Designing an antibody Fv against a Nocardia DUF6959 family protein

The target is a DUF6959 family protein from Nocardia: MKFDAEIIGTEGDYSLVAWEGRRFPGLLVQGDSLSILLDTLEESISELREGNVDDGMFALEAALAAVRSMIGSYERLMAYSGHPLPYAPRGNG

The starting Fv, with its heavy (HC) and light (LC) chains each numbered sequentially: VH: EVQLQESGPGLAKPSQTLSLTCSVTGSSVTKYIWNWIRKFPGNKLEYMGYIDDDGDTYYNPSLKSQISITRDTSKNHYYLQLNSVTTEDTATYYCARMHKLAGFLFVWGTGTTVTVSS VL: DIVLTQSPASLPVSLGQRATISCRASKSVKKAIYNLLHWYQQKPGQPPKPLIYLASILNSGVPARFSGSGSGTDFTLNIHPVEEEDAATYYCQHGYEYPLTFGGGTKLEIK

Backbone model:
């Protein structure tokens, strides 16, 4: 089944997409980006379970940085396009 | 916490084989990726190679077939061997642990200086 | 091999000022979502000290006056405010592919 979708904007590897049936735009994330994020989180858990706290925290911080980057792009693209966020913003500077 | 300490001869003569030891504490040498890096007198850093948890190695092609990295699991050491050294191999040699996903050298030994001269 | 070009080679700076160090890669060191570019501080007689990994994440115990930014091929290390103890040589290093390579270094001097 096919749906019409609109690319609202793109920042780096991330595009903001709207389509029928959704009230808020979504962030398009490539499969290789999701795959490496999963690998990072699995490494973090594996290392922590083995008592390797330094390696586990390193992988966790890398995964958090990746998710923060995705959220940052989403919020900038939503702001540029005039869409209100579907959640409460995290801290204002 | 993981700690690394290099040891070596300090002096070597051209054409000799240079042998260095990295003593590892705080982890088994059969875990993670263990690296050798050297710093030349001009302050340039060169990545030399690694040995990983399976015992597989990587060598920088710039070192030709003269580099060998091995380990001794009973002593918890890993080693660098550099054959047929010249004065251009004068450097401070470091062992280091790498985070594989990032290629980040986040734990370093204190370094050992080797001078190659007649 | 990926070449990392650092500038400047020597950076005199006054206490309390900002130091800005550049690292440029001969090809992108971005793998999917990660910029595989790291920074080290090295003082005479000491091993390199890991400062920043993945372009912008501070290593454990590194003061907040250090920051990293950039993506792809162009990266920056900032120190603000510069303190006496920051006198050192700074190196960038990529983890994108083997062999790993380092920048030529930037010597930060307090004037």
């Amino acid at each position: 089944m096919k749906f019409d979708a609109e690319i609202i904007g793109t920042e780096g590897d991330y595009s903001l997409v709207a389509w029928e049936g959704r009230r808020f735009p979504g962030l398009l994330v490539q499969g290789d980006s999701l795959s490496i994020l999963l690998d990072t989180l699995e490494e973090s858990i594996s290392e922590l379970r083995e008592g390797n706290v330094d390696d586990g925290m390193f992988a966790l911080e890398a995964a958090l940085a990746a998710v923060r980057s995705m959220i940052g792009s989403y919020e900038r693209l939503m702001a540029y396009s005039g869409h209100p966020l579907p959640y409460a913003p995290r801290g204002n500077g | 916490e993981v700690q690394l300490q290099e040891s070596g001869p300090g002096l070597a003569k051209p054409s000799q084989t240079l042998s260095l030891t990295c003593s590892v504490t705080g982890s088994s040498v059969t875990k993670y990726i263990w690296n050798w890096i050297r710093k030349f007198p001009g302050n340039k850093l060169e990545y030399m190679g690694y040995i990983d948890d399976d015992g597989d190695t990587y060598y920088n092609p710039s070192l030709k077939s003269q580099i060998s990295i091995t380990r001794d699991t009973s002593k918890n050491h890993y080693y660098l061997q550099l054959n047929s050294v010249t004065t251009e191999d004068t450097a401070t040699y470091y062992c280091a642990r790498m985070h594989k996903l990032a290629g980040f050298l986040f734990v370093w030994g204190t370094g050992t200086t080797v001078t190659v001269s007649s | 091999d990926i070449v990392l070009t650092q500038s400047p080679a020597s950076l005199p700076v006054s206490l309390g000022q900002r130091a800005t160090i550049s690292c440029r890669a001969s090809k992108s060191v971005k793998k999917a979502i990660y910029n595989l570019l790291h920074w080290y501080q090295q003082k005479p007689g000491q091993p390199p000290k890991p400062l920043i990994y993945l372009a912008s994440i501070l290593n454990s115990g590194v003061p907040a006056r250090f920051s990293g930014s950039g993506s792809g091929t162009d990266f920056t290390l900032n120190i603000h405010p510069v303190e006496e103890e920051d006198a050192a040589t700074y190196y960038c290093q990529h983890g994108y592919e083997y062999p790993l390579t380092f920048g030529g270094g930037t010597k930060l001097e307090i004037k």

None of these antibodies has been made or assayed, so every structure and binding effect is a prediction.

1. The first round changes HC Tyr32 to His, HC Ala102 to Phe and LC Lys31 to Asn, and the predicted effect on binding is positive. Where alanine meets only target Phe58, HC Phe102 also covers target Ala59 and Ala62, whose small side chains plausibly leave room for a ring. HC His32 stays against target Asn52 but leaves Asp55, whose backbone now hydrogen-bonds to HC His99, and LC Asn31 settles onto target Ile36. The three changes share the credit and together form the parent sequence, the best design so far.

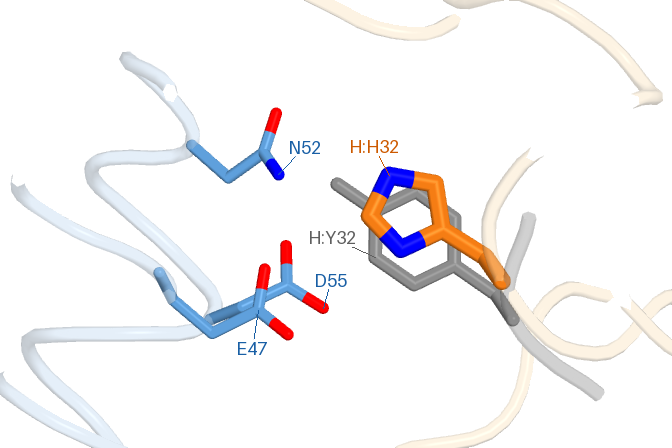
HC Tyr32 to His near target Glu47, Asn52 and Asp55, with the old side chain gray, the new one orange and target residues blue. These views use one predicted model apiece and draw its polar contacts as dashes; the text goes by what most predictions agree on, which may be fewer bonds.

2. Under HC Phe102 to Trp, LC Lys30 to Ser and LC Ile33 to Val, predicted binding is preserved. Tryptophan covers the same patch as phenylalanine. Serine gives up the salt bridge to target Asp13, and the shorter valine no longer reaches target Leu37 or Ala66. A new salt bridge between HC Lys100 and target Glu43 may help offset these losses. The parent sequence stands.

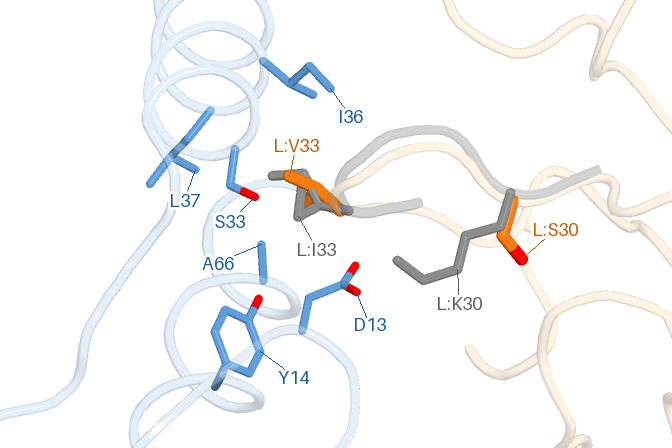
LC Ile33 to Val and LC Lys30 to Ser, with target Asp13, Ser33, Ile36, Leu37 and Ala66.

3. Changing HC Phe102 to Ile, LC Ile33 to Leu and LC Tyr34 to Trp gives a binder predicted to be poorer than the parent sequence. Leucine keeps its predecessor's contacts, but HC Ile102 reaches only target Phe58. Tryptophan trades the hydrogen bond to target Thr40 for one to the backbone of Ala62, and HC His32 and HC His99 lose target Asn52 and Asp55, respectively. None of the changes is kept.

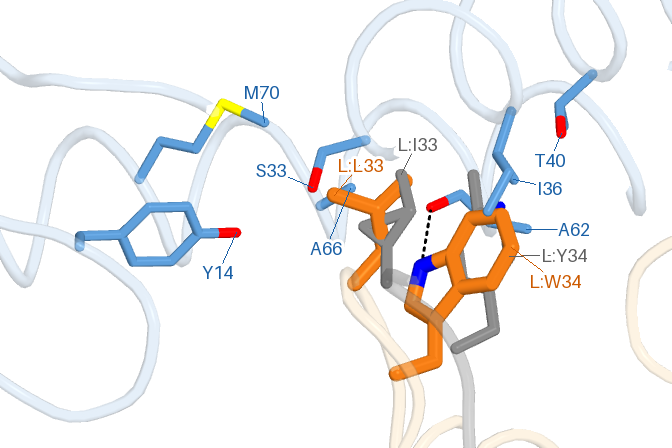
LC Tyr34 to Trp and LC Ile33 to Leu, with target Ser33, Ile36, Thr40, Ala62 and Ala66.

4. The change is HC Leu101 to Met, and the modelled hold on the target is tighter. Leucine rests on target Glu43 alone, whereas methionine lies along Asp39, Thr40 and Glu43. Its longer, unbranched side chain probably follows this turn of helix more closely. HC Met101 joins the parent sequence.

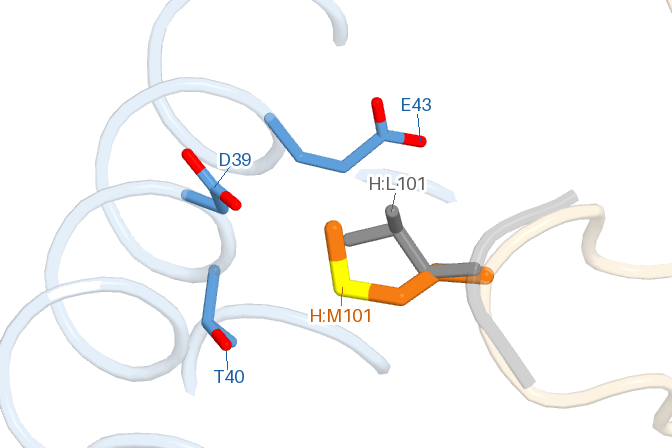
HC Leu101 to Met, with target Asp39, Thr40 and Glu43.

5. Here HC Arg97 to Asn, LC Asn31 to Ile and LC Asn59 to Trp are examined, and predicted binding is greatly diminished. Short, neutral asparagine cannot replace arginine's salt bridge to target Asp55, and HC His99 and HC His32 also let go of target Asp55 and Asn52. LC Ile31 only grazes target Ile36, while LC Trp59 gains contact with target Phe58. Disruption around the salt bridge is a likely cause, though it is not isolated. The set is discarded.

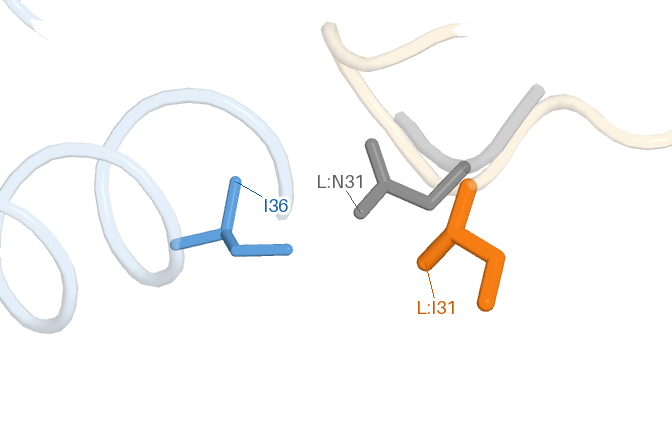
LC Asn31 to Ile, with target Ile36.

6. Calculations indicate that LC Tyr34 to Phe is neutral toward complex formation. The hydrogen bond to target Thr40 disappears with the hydroxyl, but the ring still sits against Ile36, Thr40, Ala62 and Ala66. This suggests that the ring's fit matters more than the bond. The parent sequence keeps tyrosine.

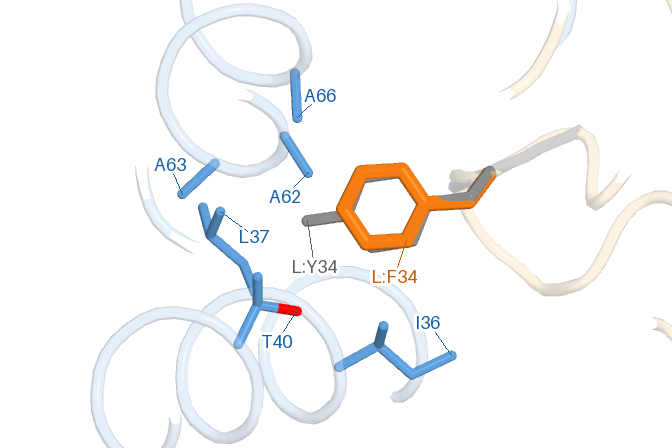
LC Tyr34 to Phe, with target Ile36, Thr40, Ala62 and Ala66.

7. The predicted effect of LC Val29 to Leu on binding is neutral. Neither side chain at this CDR-L1 position makes lasting contact with the target. Elsewhere, LC Ala32 loses a backbone hydrogen bond to target Ser33, and LC Ile57 picks up target Ala62. Valine stays.

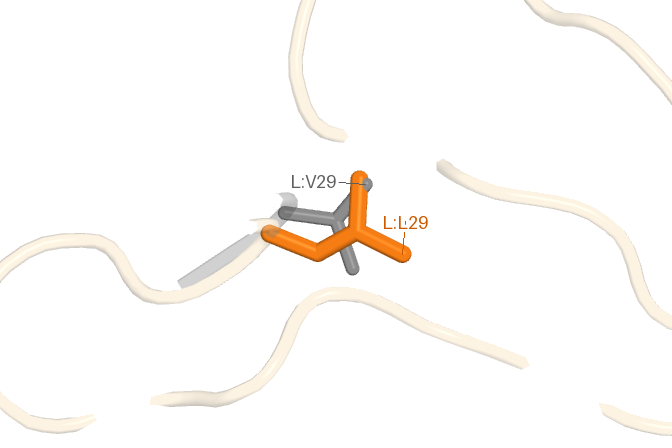
LC Val29 to Leu, with no target residue near enough to draw.

8. Under HC Phe104 to Thr, LC Tyr34 to Thr and LC Leu54 to Ile, predicted binding is severely impaired. In the parent sequence, HC Phe104 lies on target Phe58, LC Tyr34 spans two target helices, and LC Leu54 meets target Ala62. The variant cannot be placed reliably on the target, so its contacts are unknown. Replacing both rings with small polar side chains plausibly removes too much nonpolar surface. The changes are dropped.

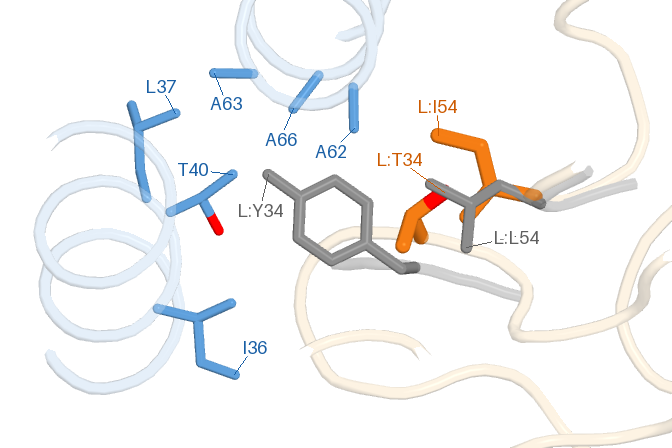
LC Tyr34 to Thr and LC Leu54 to Ile, with target Ile36, Thr40, Ala62 and Ala66.

9. With HC Phe102 to Met, LC Tyr53 to Phe and LC Ile57 to Arg, the binder is expected to be far poorer than the parent sequence. Methionine retains target Phe58 but uncovers Ala59 and Ala62, and LC Tyr34 no longer packs against target Thr40. Framework residue LC Phe53 still meets target Phe58, and LC Arg57 still meets target Ala65, though it brings a charge to a nonpolar contact. Either the lost packing or that charge could contribute. Nothing is carried forward.

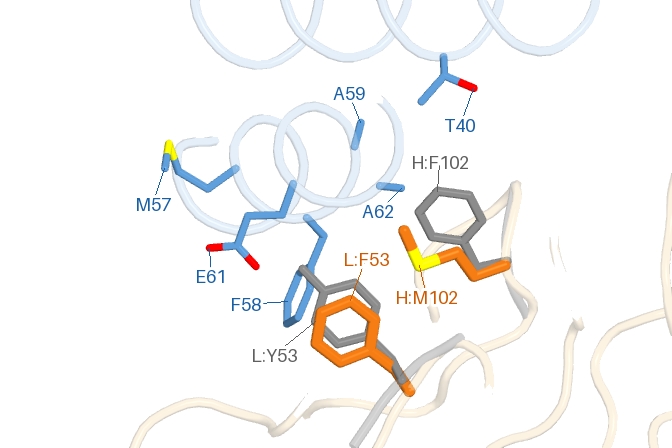
HC Phe102 to Met and LC Tyr53 to Phe, with target Phe58, Ala59, Glu61 and Ala62.

10. The changes are HC His99 to Asn, HC Leu105 to Ile and LC Gly95 to Ala, and the computed hold is tighter. Histidine hydrogen-bonds to the backbone of target Asp55; asparagine bonds to its side chain instead and remains against Phe58. HC Lys31 gains a hydrogen bond to target Asn52, although packing on target Asp39 and Ile36 thins. HC Ile105 and LC Ala95, like their predecessors, have no stable target contact, so any contribution is presumably through loop shape. All three enter the parent sequence.

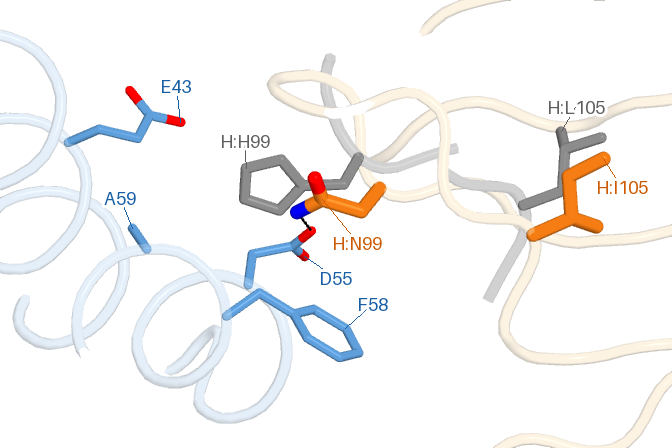
HC His99 to Asn and HC Leu105 to Ile, with target Glu43, Asp55, Phe58 and Ala59.

11. This round examines HC Lys100 to Leu, LC Asn31 to Leu and LC Leu54 to Phe, which sharply diminish predicted binding. LC Leu31 gains packing on target Ile36, and LC Phe54 adds target Phe58 to its contact with Ala62. However, the positive charge near target Asp55 is gone, as are the hydrogen bonds from HC Lys31 and HC Asn99 to target Asn52 and Asp55. The extra nonpolar contact apparently cannot compensate, and the parent sequence stands.

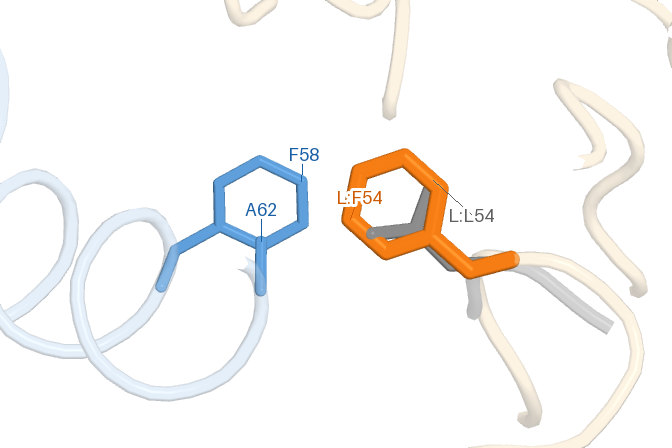
LC Leu54 to Phe, with target Phe58 and Ala62.

12. By calculation, LC Asn59 to Lys is neutral toward complex formation. The longer CDR-L2 side chain rests on target Phe58, which asparagine only brushes, and LC Tyr53 gains a hydrogen bond to target Glu61. The contacts do not explain why no benefit follows. Asparagine is retained.

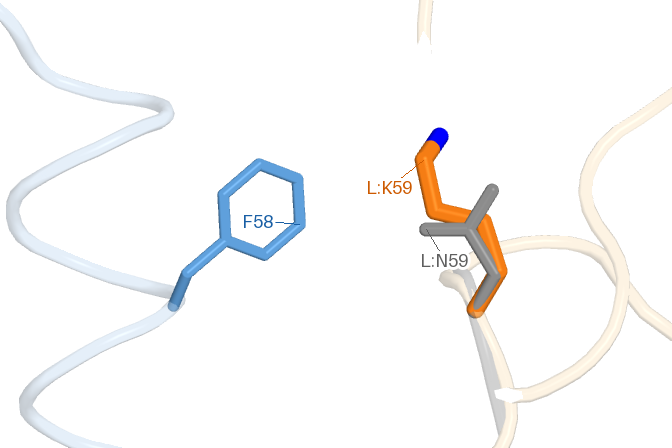
LC Asn59 to Lys, with target Phe58.

13. The predicted effect of HC Lys31 to Asn, LC Tyr34 to Thr and LC Asn59 to Val is negative. HC Asn31 loses the hydrogen bond to target Asn52, and LC Val59 makes no lasting contact. Threonine, probably too short to span the helices, loses target Thr40 and Ala62 and scarcely reaches Ile36. Neighboring LC Ile33 also slips off target Ile36 and Leu37. The set is not adopted.

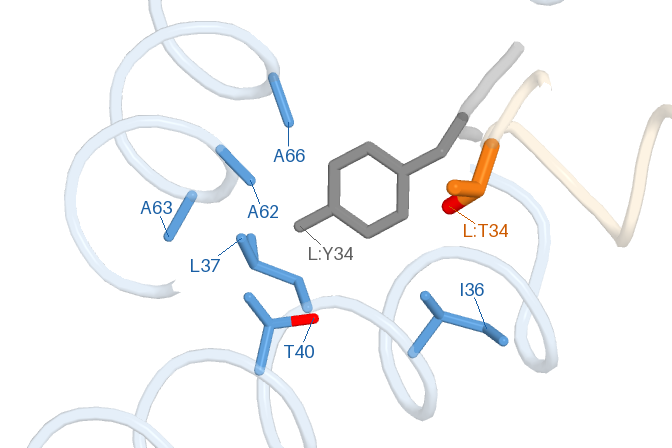
LC Tyr34 to Thr, with target Ile36, Leu37, Thr40 and Ala62.

14. Under LC Tyr34 to Trp alone, modelled binding is impaired. Tryptophan keeps tyrosine's packing partners and adds target Ala66, while the hydrogen bond moves from target Thr40 to the backbone of Ala62. Phenylalanine forgoes the Thr40 bond without evident cost in round 6, so the bulk or shape of the indole is the likelier problem. Tyrosine stays.

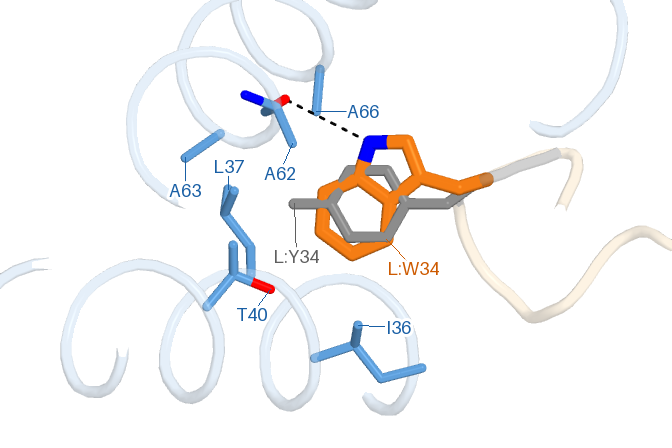
LC Tyr34 to Trp, with target Ile36, Thr40, Ala62 and Ala66.

15. HC Asn99 to Tyr, HC Phe102 to Val and LC Tyr34 to Leu give a binder predicted to be much poorer than the parent sequence. HC Tyr99 lies against target Asp55, Phe58 and Ala59 but lacks asparagine's hydrogen bond. Valine merely skims target Ala62, and leucine keeps that residue while losing Ile36 and Thr40. These aliphatic side chains seem unable to fill the space the rings occupy. All three changes are set aside.

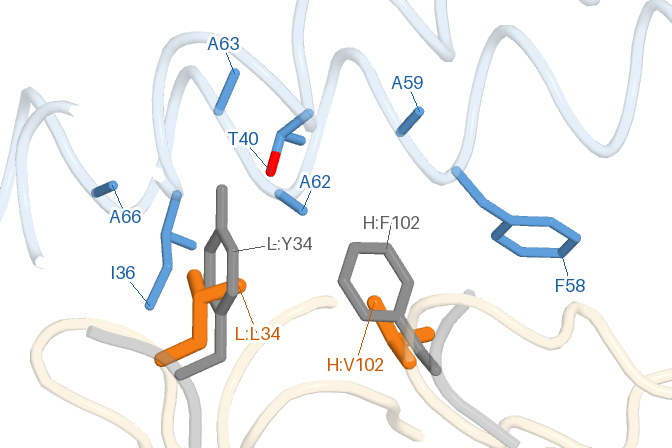
LC Tyr34 to Leu and HC Phe102 to Val, with target Ile36, Thr40, Phe58, Ala59 and Ala62.

16. The changes are HC Met101 to Tyr, LC Ala32 to Asn and LC Asn59 to Val, and the predicted hold is looser. Tyrosine keeps target Glu43 but leaves Thr40 and hydrogen-bonds to Glu47. LC Asn32 bonds to target Asp32 and touches Ile36, giving up the backbone bond to Ser33, while valine loses a faint contact with target Phe58. The new hydrogen bonds may gain little because they compete with water. The parent sequence is unchanged.

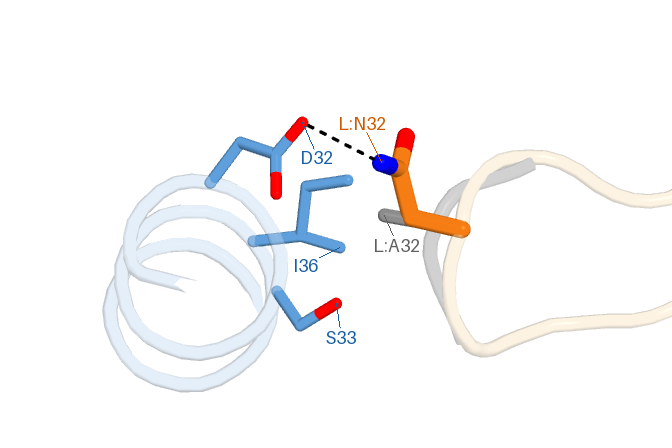
LC Ala32 to Asn, with target Asp32, Ser33 and Ile36.

17. Here LC Tyr98 to Leu is examined, and predicted binding is essentially unaffected. This CDR-L3 position does not engage the target with either side chain, and renewed contact between HC Met101 and target Asp39 brings no clear gain. The change is not kept.

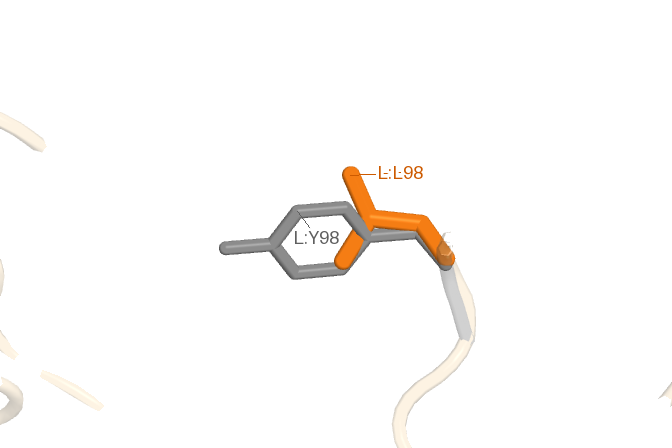
LC Tyr98 to Leu, with no target residue near enough to draw.

The best design combines rounds 1, 4 and 10, carrying HC His32, Asn99, Met101, Phe102 and Ile105 with LC Asn31 and Ala95. Its interface is modelled with confidence, and it is predicted to bind far better than the starting Fv.

Its sequence is: VH: EVQLQESGPGLAKPSQTLSLTCSVTGSSVTKHIWNWIRKFPGNKLEYMGYIDDDGDTYYNPSLKSQISITRDTSKNHYYLQLNSVTTEDTATYYCARMNKMFGFIFVWGTGTTVTVSS VL: DIVLTQSPASLPVSLGQRATISCRASKSVKNAIYNLLHWYQQKPGQPPKPLIYLASILNSGVPARFSGSGSGTDFTLNIHPVEEEDAATYYCQHAYEYPLTFGGGTKLEIK

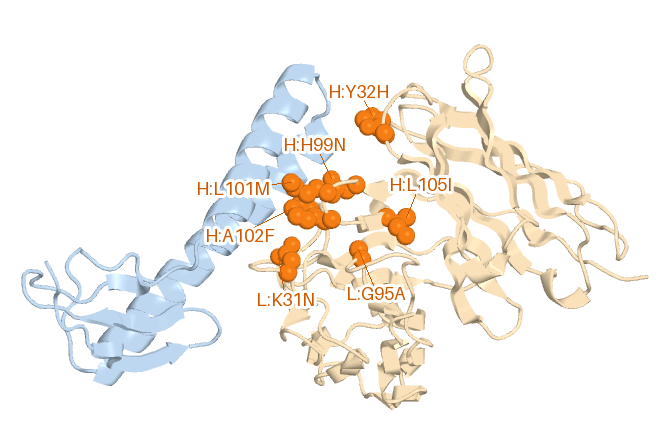
The final complex, with the target pale blue, the binder pale orange and side chains that differ from the start as orange spheres.

Against this target, the predictions favor aromatic rings laid across the helical surface. Target Phe58 is surrounded by HC Phe102, Phe104 and Phe106 and LC Tyr53. At HC 102, phenylalanine or tryptophan also covers target Ala59 and Ala62. LC 34 does best with tyrosine or phenylalanine spanning target Ile36, Thr40 and Ala62, and HC 101 with a flexible methionine along target Thr40 and Glu43.

The predictions also favor a polar edge, with HC Arg97 and Asn99 engaging target Asp55 and HC Lys31 engaging target Asn52, though this evidence comes from combined changes. They argue against tryptophan at LC 34 and, less directly, against nonaromatic residues there or at HC 102, and against adding nonpolar contact at the expense of that polar edge.